Mutating a nanobody against a Eubacteriales acetyltransferase

The surface this nanobody covers lies toward the C-terminal end of an acetyltransferase family protein from Eubacteriales, where two helices, a strand and nearby loops present a mixture of hydrophobic and polar groups. All structures and binding outcomes here come from computational prediction, not from measurement.

Target sequence: MKFEIKHFSDLTSSEVYSIARVRANVFILEQNILDEEDLDGIDLDAYHVFLKDEDIIAYCRILKPGAAYKDASIGRVLVAKEHRKKGIAEKMMIEAVKFIFEEMNENSITISAQEYVSRLYESIGFVKIGEVYDEVGIPHIKMTLVK

Starting nanobody: QVQLVESGGGSVQAGGSLRLSCAASGNTSSISVFGWFRQAPGKEREGVAALNVKLGLTYYADSVKGRFTVSLDNAKNTVYLQMNSLKPEDTALYYCAAAGYPETNNRGDLSNYQYWGQGTQVTVSA

Structure prediction before any mutation:
């Protein structure tokens, strides 16, 4: 299983299209997130993590410190519906964390996780901070991981 | 349930080495972190070393950095503590610990650990 990690400037036009399509399918069409723009302009200076099998079947976005939080962050975590419950998200998150710590030389990560997947992130080492809150109509919790 | 059994303790002169082992059994696939703790007479139990199983992230107390190394043998479900350049101050009862989910980002924090061994004594003579 080989994840690709590319800064936006290194994505091909086909990859940009495929990322936009898979995010729209999951976050807009499946999850009905209509209150905020999915393509939020932050993508242009982010690292994009994805697994392809012809199409993108798993994806997340790595944000530099200062973009969403003081820390680096991971967001837009998805696995295509037909590929779920196979441990792909865990493997992808491990690769993303390693990139942040080893390639970006950061020491801390903060994420806003959908609550129902927070146990997965805990199993990797993330720690819950604060209380559950609503984000775009979906329960979330802030989580951190320190190197 | 997870069971932890320590071994490898003993007596050694200052400057010597010991290797502690902690064999894990039961539902070991649920473990995300292993820790080594110690308690010297009259002192509180303190974190010595820890290892995140998934990421390989480690923790070492300042007093042991460069002298102690934590490692894991996944095939044997056994975590090790290699203790080099031992000092009389390292004399303590050493405990192996494990957890499925951390409660804090400090891997040396007692509150992060659900499962504990019974301990193995390390005595370092001057």
């Amino acid at each position: 299983m080989k994840f690709e990690i590319k800064h936006f400037s290194d994505l091909t036009s086909s990859e940009v299209y495929s990322i936009a399509r898979v995010r729209a399918n999951v976050f807009i069409l499946e999850q009905n997130i209509l209150d905020e723009e999915d393509l939020d302009g932050i993508d242009l200076d982010a690292y994009h993590v994805f697994l392809k099998d012809e199409d993108i079947i798993a994806y997340c976005r790595i944000l530099k410190p200062g973009a969403a939080y003081k820390d680096a962050s991971i967001g837009r975590v998805l696995v295509a519906k037909e590929h779920r419950k196979k441990g792909i998200a865990e493997k992808m998150m491990i690769e993303a964390v390693k990139f942040i710590f080893e390639e970006m030389n950061e020491n801390s990560i903060t994420i806003s996780a959908q609550e129902y997947v927070s146990r997965l992130y805990e199993s990797i080492g993330f720690v819950k901070i604060g209380e559950v809150y609503d984000e775009v109509g979906i329960p979330h919790i802030k989580m951190t991981l320190v190197k | 349930q997870v069971q932890l059994v320590e071994s490898g303790g003993g007596s050694v002169q200052a400057g010597g080495s010991l290797r502690l082992s902690c064999a894990a059994s039961g539902n070991t696939s649920s473990i995300s972190v292993f820790g080594w703790f110690r308690q010297a007479p009259g002192k509180e139990r303190e974190g010595v070393a820890a290892l995140n199983v998934k990421l390989g992230l480690t923790y070492y107390a300042d007093s042991v950095k460069g002298r102690f190394t934590v490692s894991l043998d996944n095939a044997k479900n056994t975590v090790y503590l290699q203790m080099n350049s031992l000092k009389p101050e390292d004399t303590a009862l050493y405990y192996c610990a494990a957890a499925g989910y951390p409660e804090t980002n400090n891997r040396g924090d007692l509150s992060n650990y659900q499962y504990w061994g019974q301990g193995t004594q390390v005595t370092v003579s001057a």

Residues are numbered sequentially along each chain, not by an antibody scheme. Initially, the binder's CDR2 sets Leu55 and Leu57 against hydrophobic target side chains, while Lys54 forms a salt bridge with target Glu90. CDR3 runs from target Arg119 past Val127 to the strand carrying Thr144 and Val146. Every mutant is built on and compared with the incumbent, the best design so far.

1. What does p.Glu103Lys do in CDR3? Predicted affinity is higher, and this mutant becomes the incumbent. Both side chains only graze target Val127, and binder Tyr101 loses its hydrogen bond to target Arg119. The contacts do not explain the gain, though the charge reversal may improve longer-range electrostatics.

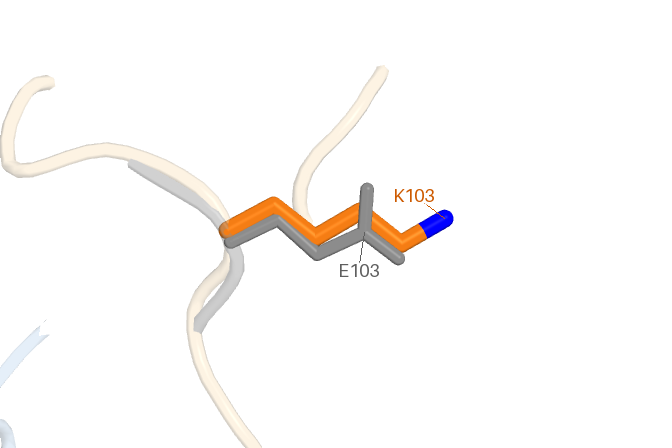
The p.Glu103Lys site, with the old side chain gray and the new one orange; target residues, blue in other close-ups, are too distant to appear. Each close-up shows one of several predicted models, with close polar atoms joined by dashes; the text goes by what most predictions agree on, which may be fewer bonds.

2. Does removing a methyl group with p.Thr104Ser matter in CDR3? Predicted affinity is about the same, so the incumbent stays. Either residue just brushes target Val127, suggesting the methyl contributes little. Elsewhere, binder Leu55 loses contact with target Leu145.

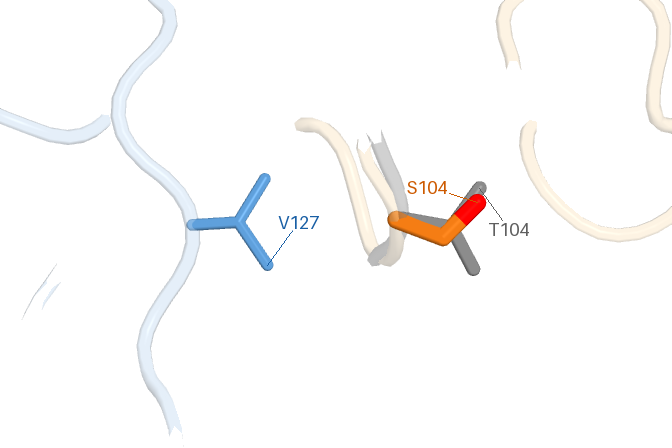
Mutation p.Thr104Ser beside target Val127.

3. How does p.Leu57Met fare in CDR2? It leaves predicted affinity essentially unchanged and is not kept. Methionine lies against target Phe101 and Lys147 as leucine does, so either hydrophobic chain seems to serve, although binder Leu55 loses target Leu145 and binder Asn105 loses target Val127.

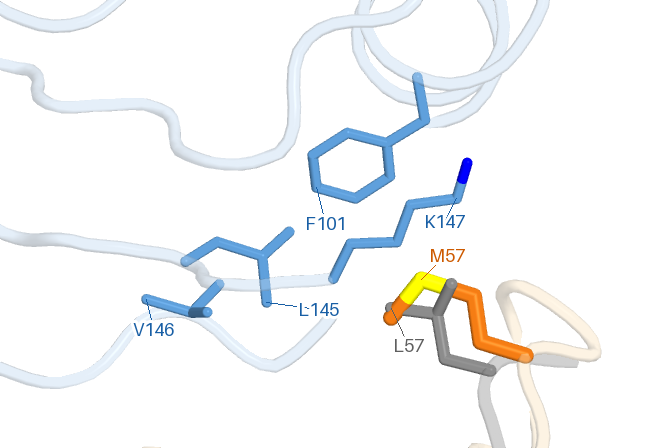
Mutation p.Leu57Met with target Phe101, Leu145, Val146 and Lys147.

4. What follows from two CDR3 aromatics, p.Lys103Tyr and p.Asn105Trp? Predicted affinity is far lower, and the mutant cannot be placed reliably on the target. In the incumbent, Asn105 nestles against target Val127, Leu145 and Val146, hydrogen bonding to Thr144 and the Val146 backbone. Tryptophan may not fit there, but replacing the peripheral Lys103 could also contribute.

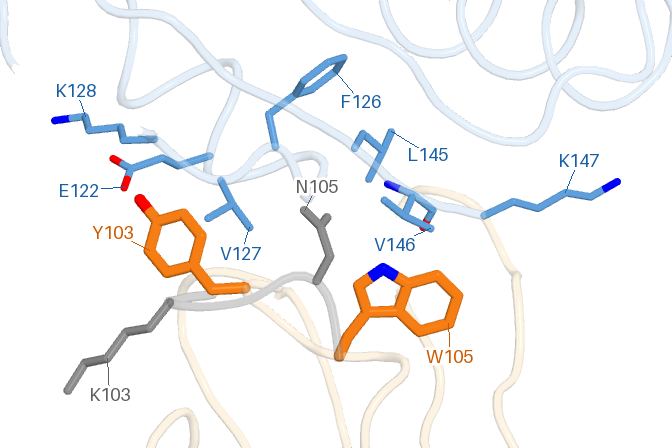
Mutations p.Lys103Tyr and p.Asn105Trp laid onto the earlier design's pose, near target Glu122, Val127 and Val146.

5. What about p.Leu55Met in CDR2 with p.Asn105Val in CDR3? The pair has lower predicted affinity. Met55 keeps target Ile94, Val97 and Ile124 but loses Leu145. Val105 touches target Val127, Thr144 and Val146, yet lacks asparagine's hydrogen-bonding amide. New contacts from binder Lys54, Leu57 and Arg107 apparently do not compensate, and neither mutation can be blamed alone.

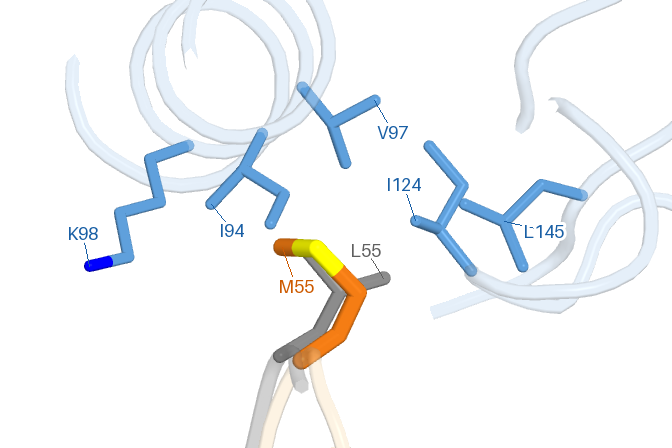
Mutation p.Leu55Met among target Ile94, Val97, Ile124 and Leu145.

6. How do p.Ser32Thr in CDR1 and p.Tyr101Leu in CDR3 combine? Predicted affinity holds roughly level, and neither is retained. Thr32 adds a hydrogen bond to the target Ser123 backbone and a contact with Ile124, while Leu101 keeps target Arg119 and Glu122 but loses Ser123. With binder Lys54 and Leu55 also changing contacts, gains and losses may cancel.

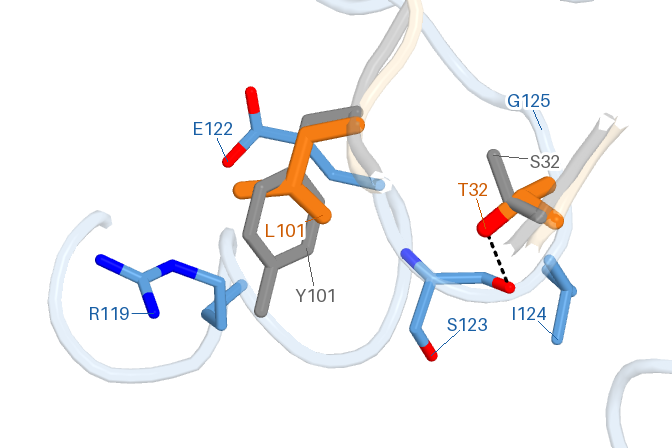
Mutations p.Ser32Thr and p.Tyr101Leu near target Arg119, Glu122, Ser123 and Ile124.

7. What happens in CDR3 with p.Pro102Leu and p.Asn105Phe? There is no clear shift in predicted affinity, and the incumbent stands. Leu102 keeps proline's contact with target Val127 but not Gly125. Phe105 gives up both hydrogen bonds and target Leu145, but reaches Ile129. Its broad ring, or the new leucine, may offset those losses.

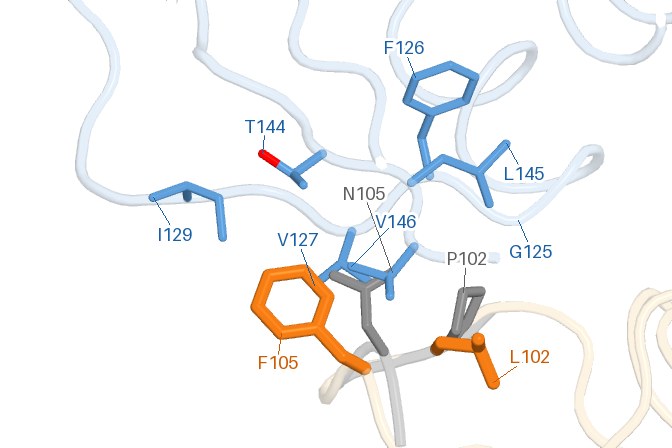
Mutations p.Pro102Leu and p.Asn105Phe with target Val127, Ile129, Thr144 and Val146.

8. And if p.Pro102Asn accompanies p.Thr104Ser? Predicted affinity is higher, and both pass into the new incumbent. Ser104 was neutral alone, which points to Asn102 or the combination. Contacts offer no explanation: proline rests on target Gly125 and Val127, whereas asparagine merely skims these and Phe126. Removing proline's ring may let the loop settle differently.

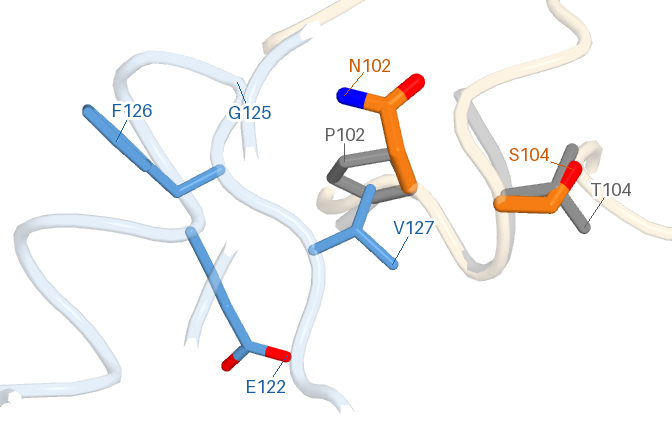
Mutations p.Pro102Asn and p.Thr104Ser near target Glu122, Gly125, Phe126 and Val127.

9. What comes of p.Asn102Phe with p.Ser104Asp? This mutant's predicted affinity is lower. Phe102 loses asparagine's light contact with target Gly125 and Phe126 and only grazes Val127, as position 104 does before and after. A ring with little to rest on, or the added negative charge, could be responsible.

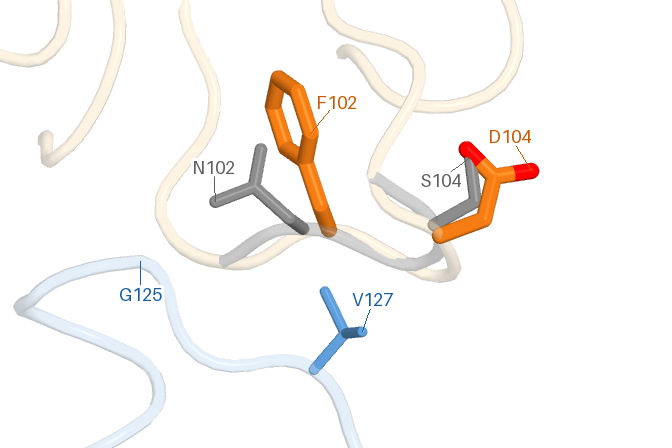
Mutations p.Asn102Phe and p.Ser104Asp beside target Gly125 and Val127.

10. Suppose p.Asn102Phe is paired instead with p.Phe34Met in CDR1? Lower predicted affinity results. Position 34 has no lasting target contact either way, and Phe102 again just brushes target Val127. Binder Lys54 loses its packing against target Glu90 and Ile94 and its hydrogen bond to Ser123. Two setbacks cast suspicion on Phe102, although neither isolates it.

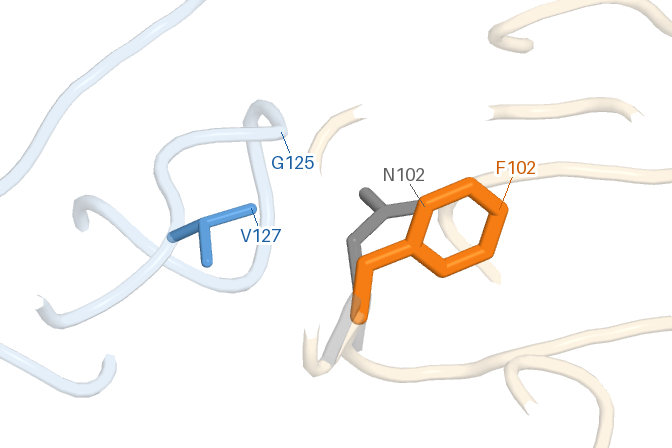
Mutation p.Asn102Phe next to target Gly125 and Val127.

11. How does CDR3 respond to p.Asn106Asp? Predicted affinity hardly moves, and the mutation is dropped. Neither residue engages the target consistently, which probably explains why this charge is tolerated.

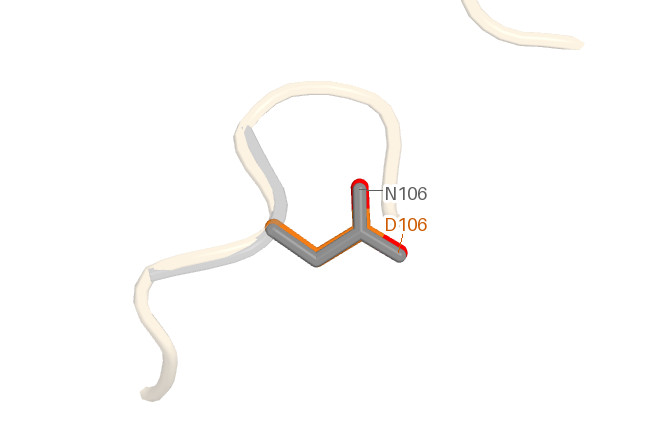
The p.Asn106Asp site, with no target residue close enough to draw.

12. What is the effect of p.Asn52Gly in CDR2 with p.Asn105Ile in CDR3? Predicted affinity is far lower. Gly52 forfeits the hydrogen bond to the target Ile124 backbone. Ile105 still touches target Val127 and Val146 but loses Leu145 and both hydrogen bonds. Binder Lys54 also loses its bond to target Ser123. Stripping polar anchors from two loops is a plausible cause, with each mutation's share unknown.

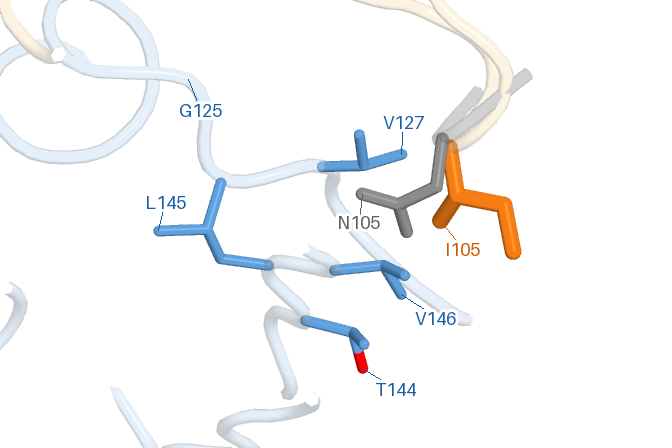
Mutation p.Asn105Ile with target Val127, Thr144, Leu145 and Val146.

13. Does p.Ser29Arg in CDR1 make a difference? Predicted affinity is much as before, so the incumbent remains. Like serine, the long, charged arginine finds no stable partner on the target.

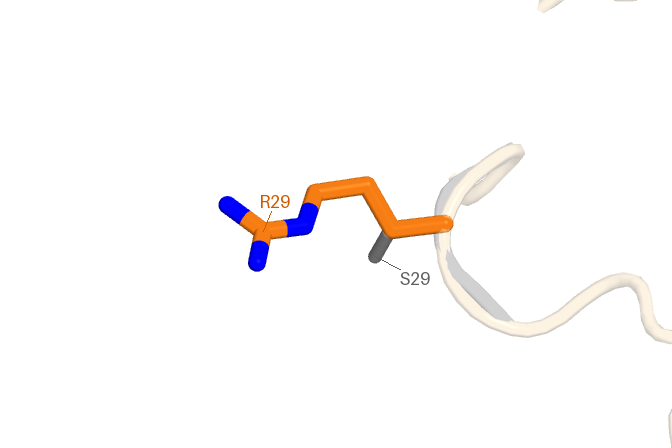
The p.Ser29Arg site, with no target residue within drawing range.

14. Where does p.Arg107Pro in CDR3 lead? It leads to lower predicted affinity. Arginine hydrogen bonds to the target Val146 backbone, whereas proline has no hydrogen to donate and loses contact. Binder Asn105 also loses target Leu145, and binder Lys54 its bond to target Ser123. The missing anchor and a stiffer loop are likely contributors.

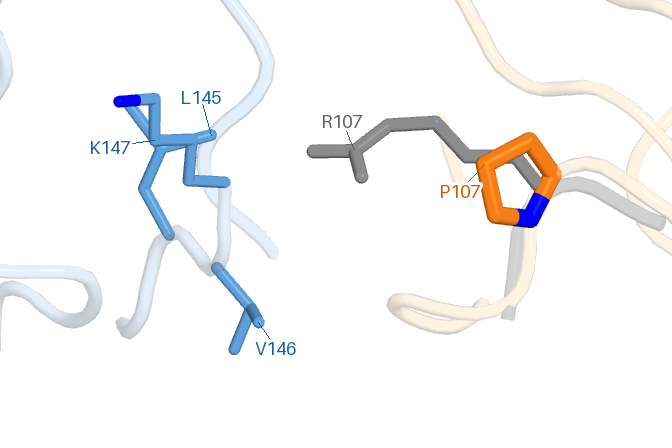
Mutation p.Arg107Pro near target Leu145, Val146 and Lys147.

15. How do p.Tyr101Gln and p.Asn105Lys perform together? Their predicted affinity is far lower. Gln101 preserves the contact with target Glu122. Lys105 lies against target Thr144 and Val146 but loses Val127, Leu145 and both hydrogen bonds. A long, charged chain may suit this partly hydrophobic spot poorly, though Gln101 cannot be cleared.

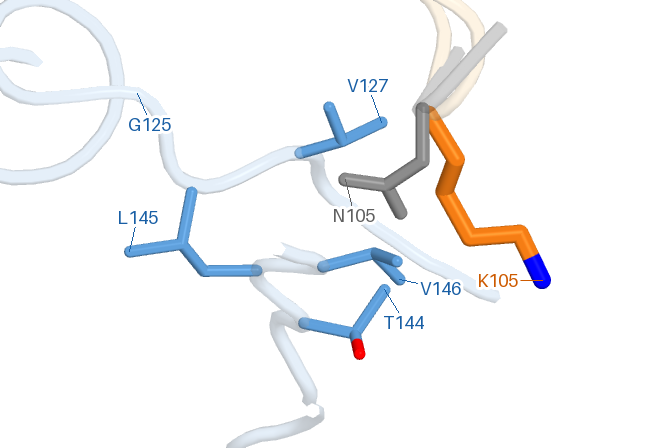
Mutation p.Asn105Lys with target Val127, Thr144, Leu145 and Val146.

16. What does p.Asn102Asp do alone? Predicted affinity comes out far lower. Both residues skim target Gly125, Phe126 and Val127, so contacts do not account for it. Their shapes are nearly identical, implicating the negative charge, which may be costly near backbone carbonyls and target Glu122.

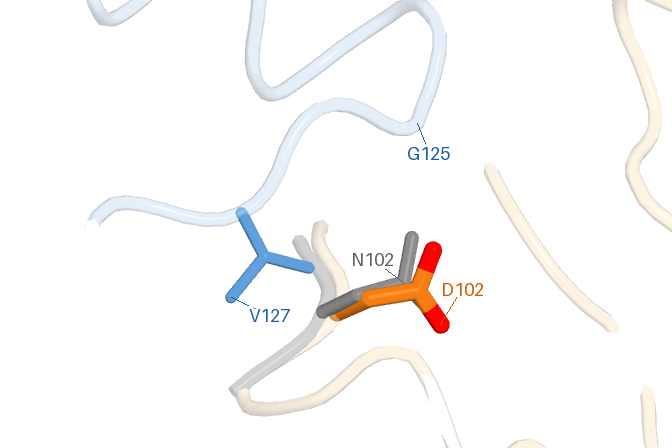
Mutation p.Asn102Asp beside target Gly125 and Val127.

17. What happens with p.Gly100Val and p.Asn102Leu in CDR3? Predicted affinity is higher, making this the incumbent. Leu102 presses against target Val127, which asparagine only grazes, and position 100 shifts its light touch from target Ser123 to Glu122. Binder Ser32 gains hydrogen bonds to the backbone of both those residues. Better hydrophobic packing and a firmer loop may each help, but the credit cannot be divided.

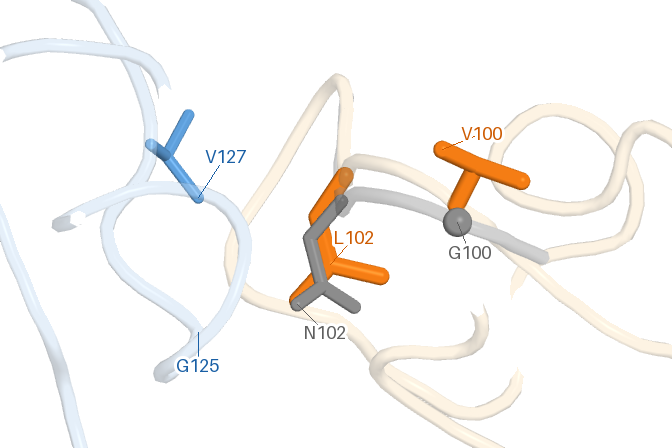
Mutations p.Gly100Val and p.Asn102Leu near target Gly125 and Val127.

This last mutant is the best overall, carrying p.Gly100Val, p.Pro102Leu, p.Glu103Lys and p.Thr104Ser relative to the start. Its interface is modelled with confidence, and its predicted affinity is far higher than the starting design's.

Final nanobody: QVQLVESGGGSVQAGGSLRLSCAASGNTSSISVFGWFRQAPGKEREGVAALNVKLGLTYYADSVKGRFTVSLDNAKNTVYLQMNSLKPEDTALYYCAAAVYLKSNNRGDLSNYQYWGQGTQVTVSA

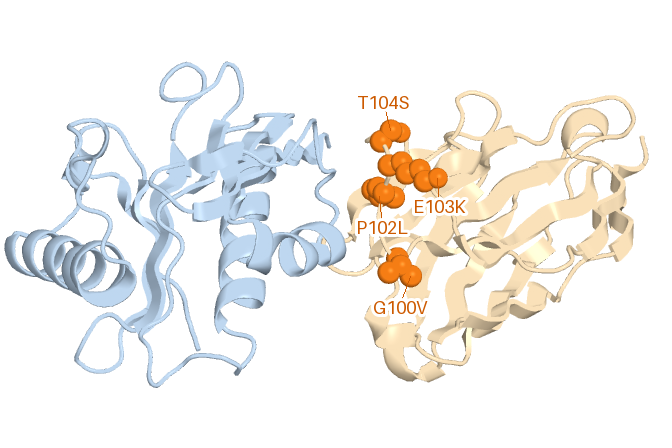
The whole final complex, with the target pale blue, the binder pale orange and side chains that differ from the start as orange spheres.

The predictions favor a binder that combines hydrophobic cover with hydrogen bonds to the target's backbone. In CDR2, that means leucine at 55 against target Ile94, Val97 and Ile124, and leucine or methionine at 57 against target Phe101 and Lys147. Binder Lys54 pairs with target Glu90, while binder Asn52 and Ser32 bond to the backbone from target Glu122 to Ile124.

In CDR3, the predictions favor Asn105 and Arg107 as hydrogen-bonding partners for the target's Thr144 to Val146 strand. No mutant replacing Asn105 improves, although all carry a second mutation and the one with phenylalanine holds level. Position 102, beside target Val127, does best as leucine accompanied by Val100, and lysine is preferred to glutamate at 103. The clearest things to avoid are aspartate at 102 and proline at 107, with phenylalanine at 102 also suspect. The single mutations at 29, 104 and 106, which make little or no target contact, barely alter predicted affinity.